# Designing a Minibinder Against an E2 Ubiquitin-Conjugating Enzyme

The target was an N-terminal E2 ubiquitin-conjugating enzyme from Protostomia; the sequence used may be one domain of a longer protein. E2 enzymes carry activated ubiquitin on its way to substrate proteins. The binder was a 90-residue minibinder built from three helices. Every structure and every outcome below was computed by a prediction model, not measured, so whether any of these designs really binds is unknown.

Target sequence: MCKVIKKRLQKELMSLIKEPPPGVTVDAESVSQNLSQWIVNIDGVEGTLYEGEHFQLSFKFNNRYPFDSPEVVFIGPNIPIHPHIYSNGHICLSILTDDWSPALSVQSVCLSISSMLSSCREKKRPPDNTIYVKTCKKNPKETKWWYHDDSV

Starting binder sequence: QSRRSRRARRRLFRALKELFREFLREIRLLNGNRAQNQELYDFLADIEEDIDEITEGDARDFLENMQEFLERFRRRRRARRRRARRSKRQ

Folding the sequences together gives this model.
Amino acid sequence: MCKVIKKRLQKELMSLIKEPPPGVTVDAESVSQNLSQWIVNIDGVEGTLYEGEHFQLSFKFNNRYPFDSPEVVFIGPNIPIHPHIYSNGHICLSILTDDWSPALSVQSVCLSISSMLSSCREKKRPPDNTIYVKTCKKNPKETKWWYHDDSV
Amino acid sequence: QSRRSRRARRRLFRALKELFREFLREIRLLNGNRAQNQELYDFLADIEEDIDEITEGDARDFLENMQEFLERFRRRRRARRRRARRSKRQ
């Protein structure tokens, strides 16, 4: 991993620790030892359908970061039930693919995911969940999300 | 040939900085969201701070990656605009 990319990820880690989005935590020591993969904890916000629930996100960064988005998936035993979150942890969120920009950050992504969860009115899987999980690629960044987000 | 190498390096780095500014204008980050702009400004400042440590290969990689990103971004915006126009006609 290039020195400049490491510097950026270290600054993003500091920002996440100093100004965390509500319910977002990270193990700073663990991340400092492996900047190429972060485990980020996200708690459901009080008053939402996810209140009292605890989730984990995996962030993976390649050598083209920040021009390529991080690979971001829910992991662990508790994957949120949401119309834009697949049962394998893949997330249908435009900033993770088509709308990514180098101005976005781990903190921005966590805010967007927390907002997506908080705005949910009904816990259900995407209508194509079964076929998607059987046919998708392991890296959700390789999935083409053309225009299917127009109604979100 | 140290002088020729320094001149070529300066041109490459100037091209990278200009492409960063073009990128910021294209995605409208200059329109007043300073917090979102700060990550790009900090990244650019880090490149400038480490200019003697950035290899010509790394600088070319950054330039190519950013150009590729902008090309993808522009292509996707054009496709979304065409789709919107077709939807209105139907």
């Amino acid at each position: 991993m290039c020195k400049v990319i490491k510097k950026r990820l270290q600054k993003e880690l500091m920002s996440l620790i100093k100004e965390p989005p509500p319910g977002v935590t990270v193990d700073a020591e663990s991340v400092s030892q492996n900047l190429s993969q972060w485990i980020v904890n996200i708690d459901g916000v009080e008053g939402t359908l996810y209140e009292g629930e605890h989730f984990q996100l995996s962030f993976k960064f390649n050598n083209r970061y920040p021009f390529d988005s991080p690979e971001v998936v829910f992991i662990g035993p508790n994957i949120p039930i949401h119309p834009h979150i697949y049962s394998n942890g893949h997330i249908c969120l435009s900033i993770l693919t088509d709308d990514w920009s180098p101005a976005l950050s781990v903190q921005s992504v966590c805010l967007s995911i927390s907002s997506m969860l908080s705005s949910c009115r009904e816990k259900k899987r995407p209508p194509d969940n079964t076929i998607y999980v059987k046919t998708c690629k392991k890296n959700p960044k390789e999935t083409k999300w053309w225009y299917h987000d127009d109604s979100v | 040939q140290s002088r020729r190498s320094r001149r070529a390096r300066r041109r490459l780095f100037r091209a990278l900085k200009e492409l960063f500014r073009e990128f910021l204008r294209e995605i409208r980050l200059l329109n007043g969201n300073r917090a979102q702009n700060q990550e790009l400004y900090d990244f650019l400042a880090d490149i400038e701070e480490d200019i003697d440590e950035i290899t010509e290969g790394d600088a070319r990689d950054f330039l190519e990656n950013m150009q590729e990103f902008l090309e993808r971004f522009r292509r996707r915006r054009r496709a979304r605009r065409r789709r919107a126009r077709r939807s209105k006609r139907q």

## The site and the starting interface

The site combined several surfaces of the target. One helix offered a nonpolar residue, V4, among the basic residues K3, K7, R8 and K11. Nearby loops supplied P66 and F67, then the acidic D68, D98 and D99, and finally a mostly nonpolar stretch from W100 to L104. The acidic D149 and D150 lay on another helix.

In the starting model, the binder's helix 1 placed F20 against the target's F67 and F23 against P102. Helix 2 set L40 on P102 and A103, and F43 on V4, R8, P66 and F67, while its acidic D46, D50 and E53 paired with the target's K11, K7 and K3. Helix 3 brought M66 to F67 and F69 to the W100 to P102 stretch, with R72 and R80 pairing with D68 and D99.

Each trial changed the running best, meaning the best design so far. A substitution was carried forward only if the prediction improved.

## Trial 1: M66→E

After M66→E, the predicted affinity for the target was much lower, and the running best stayed as it was. M66, on the binder's helix 3, had packed against the target's F67. With E66 the model no longer placed the binder with confidence, so there were no new contacts to read. A likely reason is that a negative charge is poorly suited to a spot facing a nonpolar aromatic ring.

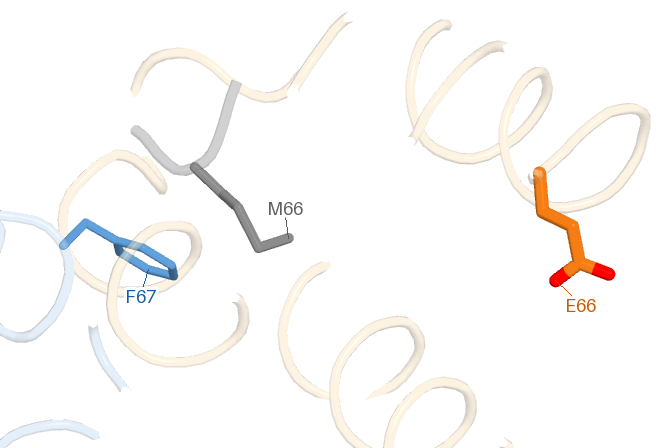
M66→E, with the old side chain in gray, the new one in orange and the target's F67 in blue; the variant is laid onto the earlier design's pose. Only one of the repeated predictions is pictured each time, with dashes for its possible hydrogen bonds; the text follows the consensus of the predictions, so the two can differ.

## Trial 2: M66→Y

Relative to the running best, M66→Y was predicted to bind about the same, and it was not carried forward. Y66 kept the contact with the target's F67. Elsewhere, the binder's E49 gained a salt bridge with K7 and R76 gained one with D99, but F20 lost F67, F23 lost P102 and I54 lost V4. Methionine and tyrosine can both offer nonpolar surface to F67, which may be why the exchange came out even.

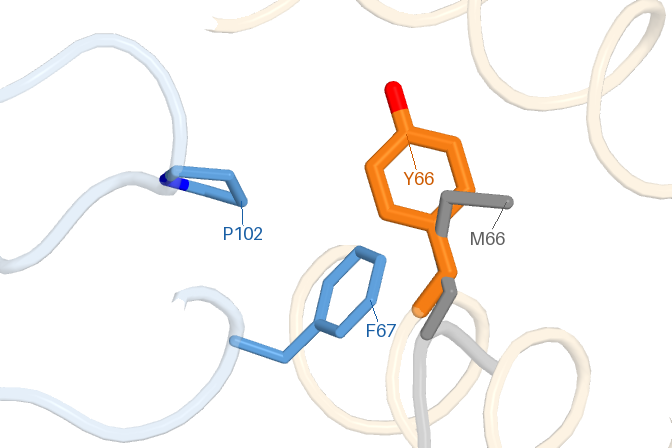
M66→Y, shown with the target's F67 and P102.

## Trial 3: N65→Y

Relative to the running best, N65→Y made the predicted interaction with the target neither clearly stronger nor clearly weaker, so the design was unchanged. N65 sits on helix 3 beside M66 and touched the target's R64 and F67. Y65 touched the same two residues. The binder's F20 lost its contact with F67, and F69 lost W100. The larger aromatic side chain was apparently tolerated here, without a visible gain.

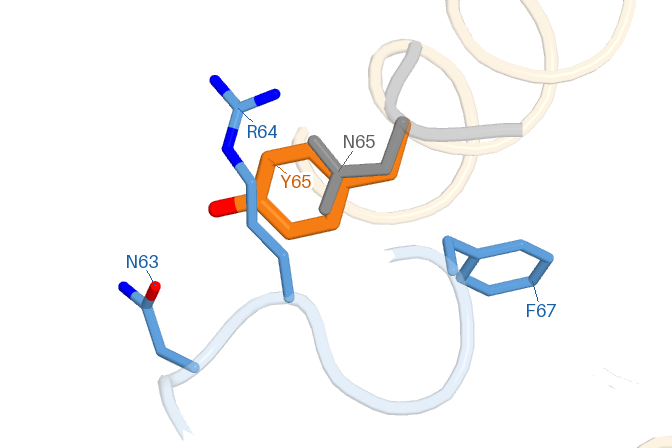
N65→Y, shown with the target's N63, R64 and F67.

## Trial 4: M66→F

After M66→F, the predicted affinity for the target was much higher, and F66 was carried forward. F66 packed on the target's F67, as M66 had. E49 gained a salt bridge with K7, and the side chain of R72 gained a hydrogen bond to the backbone of F67. The losses matched those seen with Y66: F20 from F67, F23 from P102 and I54 from V4. Phenylalanine differs from tyrosine only by lacking a hydroxyl, so a fully nonpolar ring probably suits this contact best.

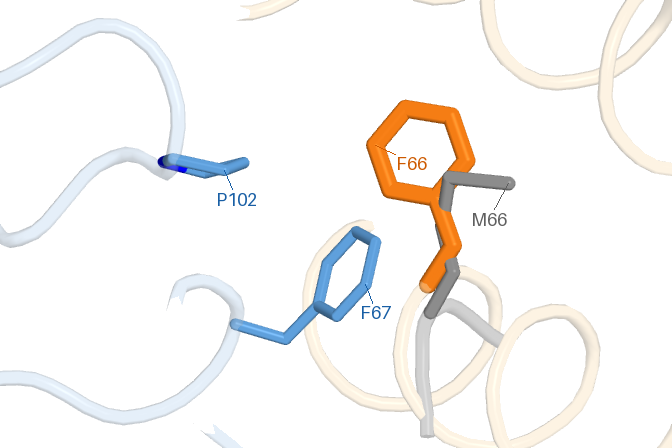
M66→F, shown with the target's F67 and P102.

## Trial 5: F23→N and Q36→W

Relative to the running best, F23→N with Q36→W was predicted to bind worse, and neither was kept. In the running best, F23 on helix 1 only grazed the target's S101, and Q36 on helix 2 made slight contact with A103. N23 had no steady contact, while W36 packed on P102 and A103. The whole pose shifted, and F62 moved onto F67. The new tryptophan contacts evidently did not make up for the rest, but the pair cannot be separated.

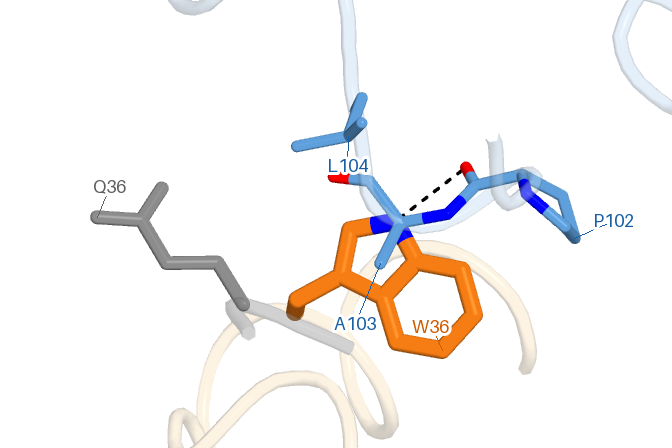
Q36→W, shown with the target's P102, A103 and L104.

## Trial 6: F62→D, R76→Y and R86→A

Relative to the running best, the combination of F62→D, R76→Y and R86→A made the predicted interaction with the target much weaker, and all three were dropped. On helix 3, F62 had packed on the target's I5, R76 had paired with D98 and D99, and R86 had lain at the edge of contact with D149. The variant had no reliable predicted placement. Two of the changes removed positive charge facing acidic residues and the third put a charge where a nonpolar ring had packed; any of these could have contributed.

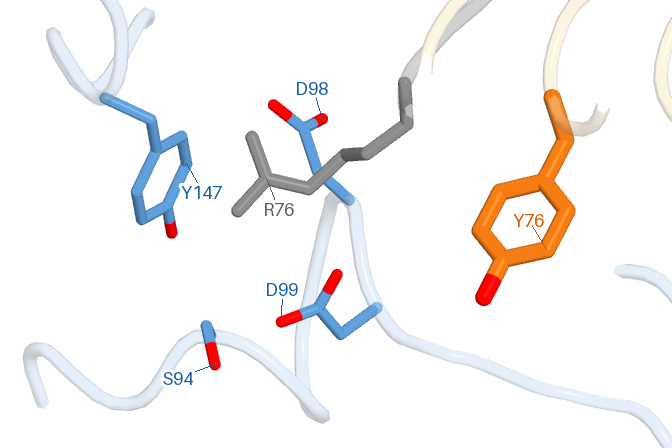
R76→Y, shown with the target's S94, D98, D99 and Y147; the variant is laid onto the earlier design's pose.

## Trial 7: E39→S, F43→V and F66→V

After E39→S, F43→V and F66→V together, the predicted affinity for the target was much lower, and the running best stood. E39 on helix 2 had paired with the target's R8 and touched A103 and S105, though it also sat near the like-charged E12. F43 had covered V4, R8, P66 and F67, and F66 had packed on F67. The model lost confidence in the binding pose. Two large aromatic side chains were trimmed at once, which probably cost nonpolar contact, but no single change can be blamed.

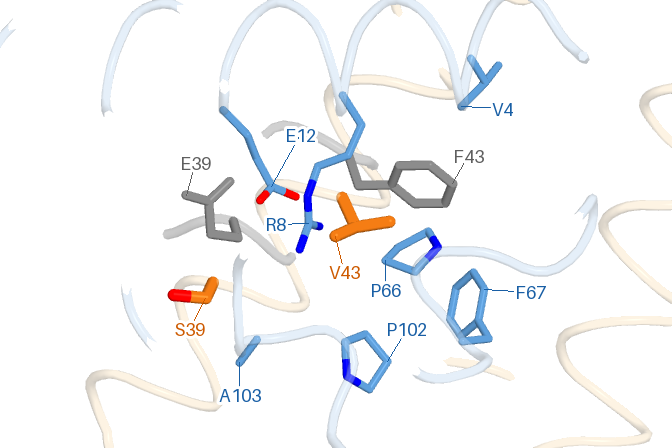
E39→S and F43→V, shown with the target's V4, R8, E12, P66, F67, P102 and A103.

## Trial 8: R9→K, E39→V and A45→Q

Relative to the running best, R9→K, E39→V and A45→Q together were predicted to bind better, and all three were carried forward. Positions 9 and 45 had no steady target contact before or after. E39 gave up its salt bridge with the target's R8, but also its closeness to E12, and V39 still packed on A103. Elsewhere, D46 gained a salt bridge with K7 and F66 reached P102. Relief from the like charge of E12 may have helped, though the three were never tested apart.

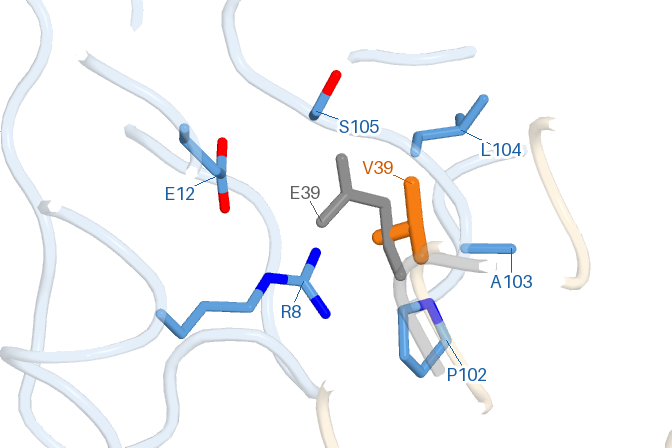
E39→V, shown with the target's R8, E12, P102, A103, L104 and S105.

## Trial 9: I54→L and F62→L

Relative to the running best, I54→L with F62→L made the predicted interaction with the target stronger, and both were carried forward. I54, in the loop after helix 2, had only skimmed the target's C2 and V4; L54 packed on V4. F62 had packed on I5 and F67, whereas L62 packed on V4. F23 regained P102, I47 touched V4 and D50 touched K3, while F43 lost I5, E53 lost its packing on K3 and F66 lost P102. The added nonpolar contact around V4 is a plausible reason, shared between the two substitutions.

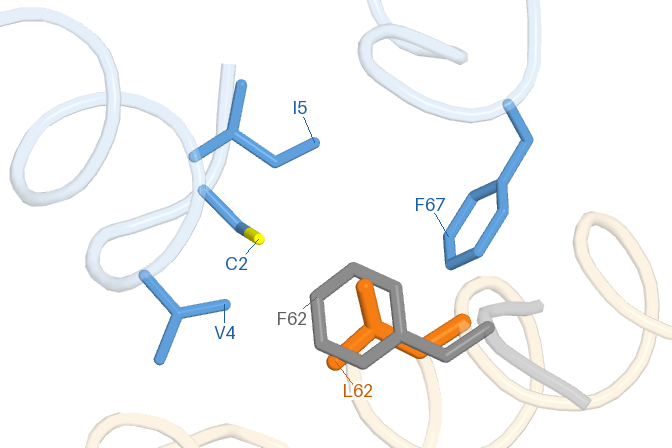
F62→L, shown with the target's C2, V4, I5 and F67.

## Trial 10: E53→V and Q90→R

After E53→V and Q90→R, the predicted affinity for the target was about the same, and neither was adopted. E53, late in helix 2, had formed a salt bridge with the target's K3; V53 merely brushed it. Position 90, at the binder's end, had no steady contact either way. R76 gained a salt bridge with D98 and D46 lost its packing on K7. The new R76 pairing may have offset the one lost at K3.

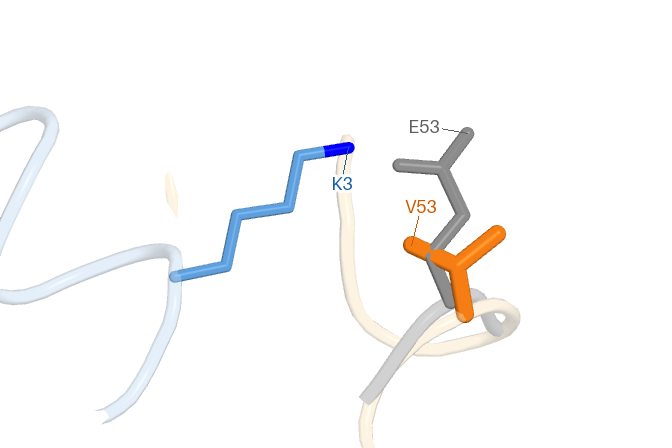
E53→V, shown with the target's K3.

## Trial 11: R77→V

Relative to the running best, R77→V was predicted to bind about the same, and R77 stayed. This helix 3 position made no steady contact with the target as arginine or as valine, and no other contact changed. A side chain that does not touch the target would be expected to matter little to binding.

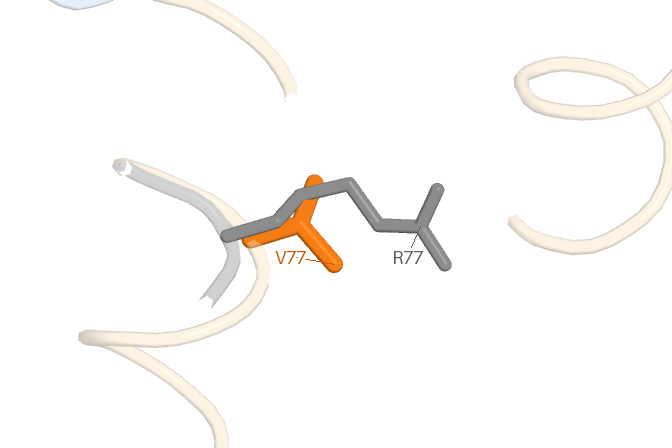
R77→V, with no target residue close enough to be drawn.

## Trial 12: Q36→Y, D58→Y and N65→Y

Relative to the running best, Q36→Y, D58→Y and N65→Y together made the predicted interaction with the target much weaker, and none was kept. The new side chains still made contact: Y36 on the target's A103 and L104, Y58 on C2 and V4, and Y65 on R64 and F67. The losses lay elsewhere, with F23 leaving P102 and both D50 and L54 leaving V4. These changes do not fully explain so large a drop. N65→Y alone had been roughly neutral in an earlier background.

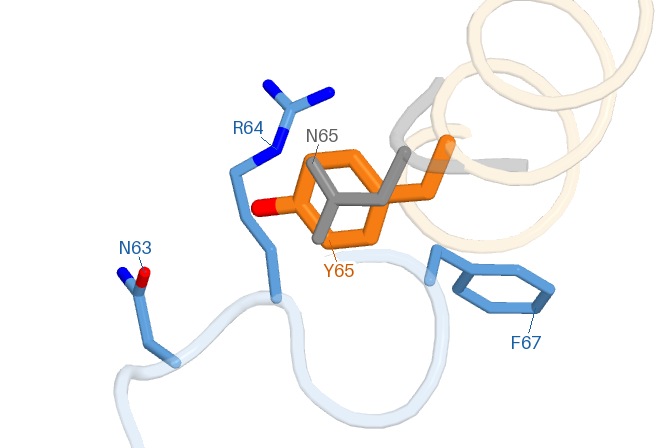
N65→Y, shown with the target's N63, R64 and F67.

## Trial 13: A59→L

After A59→L, the predicted affinity for the target was about the same, and A59 stayed. Neither side chain, on helix 3, had steady contact with the target. D50 lost both its packing and its salt bridge with K3, yet the prediction hardly moved; the contacts do not say why.

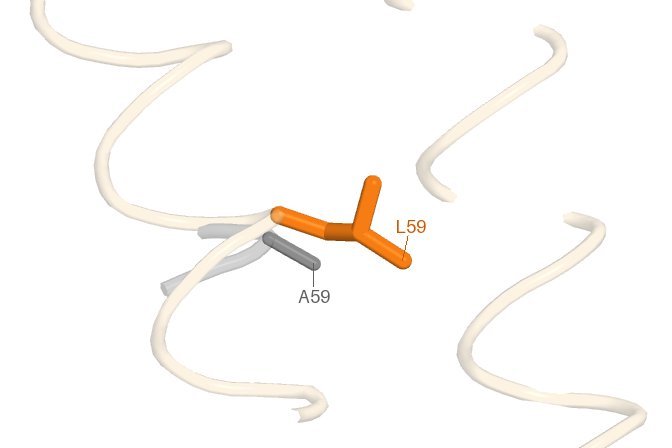
A59→L, with no target residue close enough to be drawn.

## Trial 14: L24→K, Q36→D and D50→M

Relative to the running best, L24→K, Q36→D and D50→M together were predicted to bind about the same, and none was adopted. Position 24 made no steady contact before or after, and D36 lost the touch on the target's A103. M50 still packed on K3 and V4 but gave up the salt bridges with K3 and K7. The pose shifted: F23 reached F67 and I27 reached P102 and A103, while L40 left P102, E53 lost its salt bridge with K3 and L54 left V4. New nonpolar contacts may have balanced the lost charge pairs.

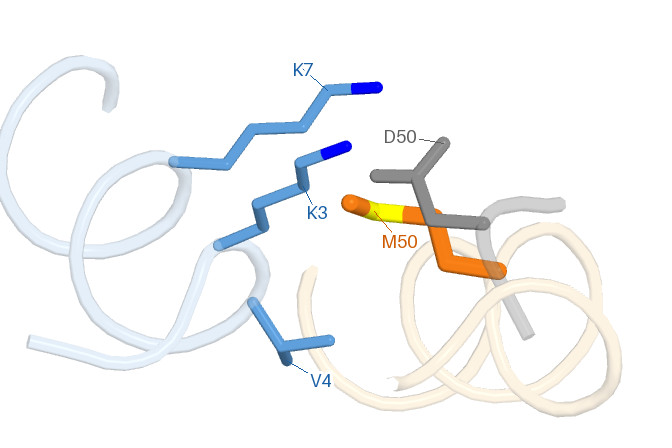
D50→M, shown with the target's K3, V4 and K7.

## Trial 15: F66→Y

Relative to the running best, F66→Y made the predicted interaction with the target weaker, and F66 was retained. Y66 still packed on the target's F67. R76 gained a salt bridge with D98, while D50 lost the one with K3. As in the earlier comparison at this position, the added hydroxyl is probably less welcome against F67 than a plain ring.

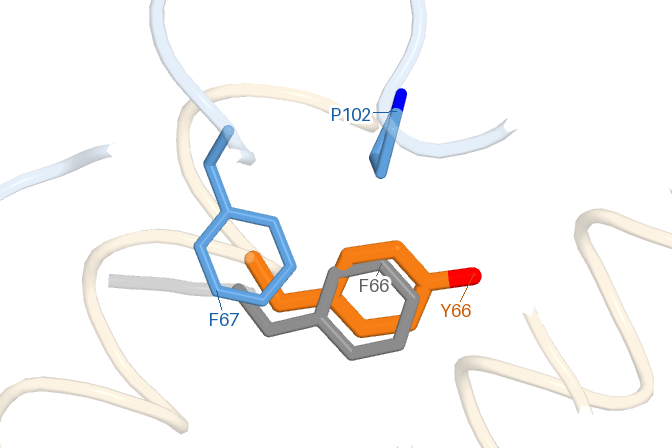
F66→Y, shown with the target's F67 and P102.

## The final design

The best design was the one reached with I54→L and F62→L. It also carried M66→F, R9→K, E39→V and A45→Q, and its predicted binding was far stronger than that of the starting design.

Final binder sequence: QSRRSRRAKRRLFRALKELFREFLREIRLLNGNRAQNQVLYDFLQDIEEDIDELTEGDARDLLENFQEFLERFRRRRRARRRRARRSKRQ

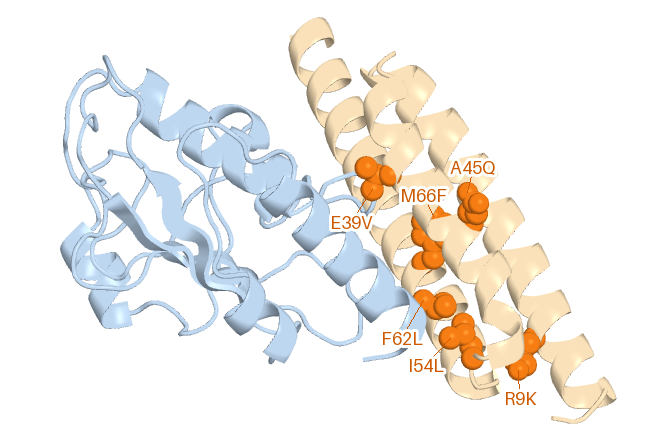
The whole final complex, with the target in pale blue, the binder in pale orange and the side chains that differ from the start as orange spheres.

## What this target wants from a binder

The predictions favor a nonpolar aromatic side chain at binder position 66, facing the target's F67. This is the best-supported lesson: in single substitutions, phenylalanine was predicted to do better than methionine and tyrosine, and glutamate did badly. Valine failed there only in company with other changes.

Around that contact, the predictions favor nonpolar side chains. F43 spans V4, P66 and F67, L54 and L62 cover V4, and V39 and L40 meet the P102 and A103 stretch. Leucine at 54 and 62 and valine at 39 arrived in groups, so their separate worth is unsettled.

Charge should complement the target. Acidic residues on helix 2 (D46, E49, D50 and E53) face the lysines K3, K7 and K11, while arginines on helix 3 (R72, R76, R80 and R83) face D68, D98, D99 and D149. No single lysine pairing looked indispensable, since changes that included E53→V or D50→M came out about even.

What the predictions advise against is a negative charge facing F67 and, more tentatively, an acid near E12, a negative charge at position 62, or trimming F43. Extra aromatic bulk is no sure gain either: at positions 36, 58 and 65 it never improved the prediction.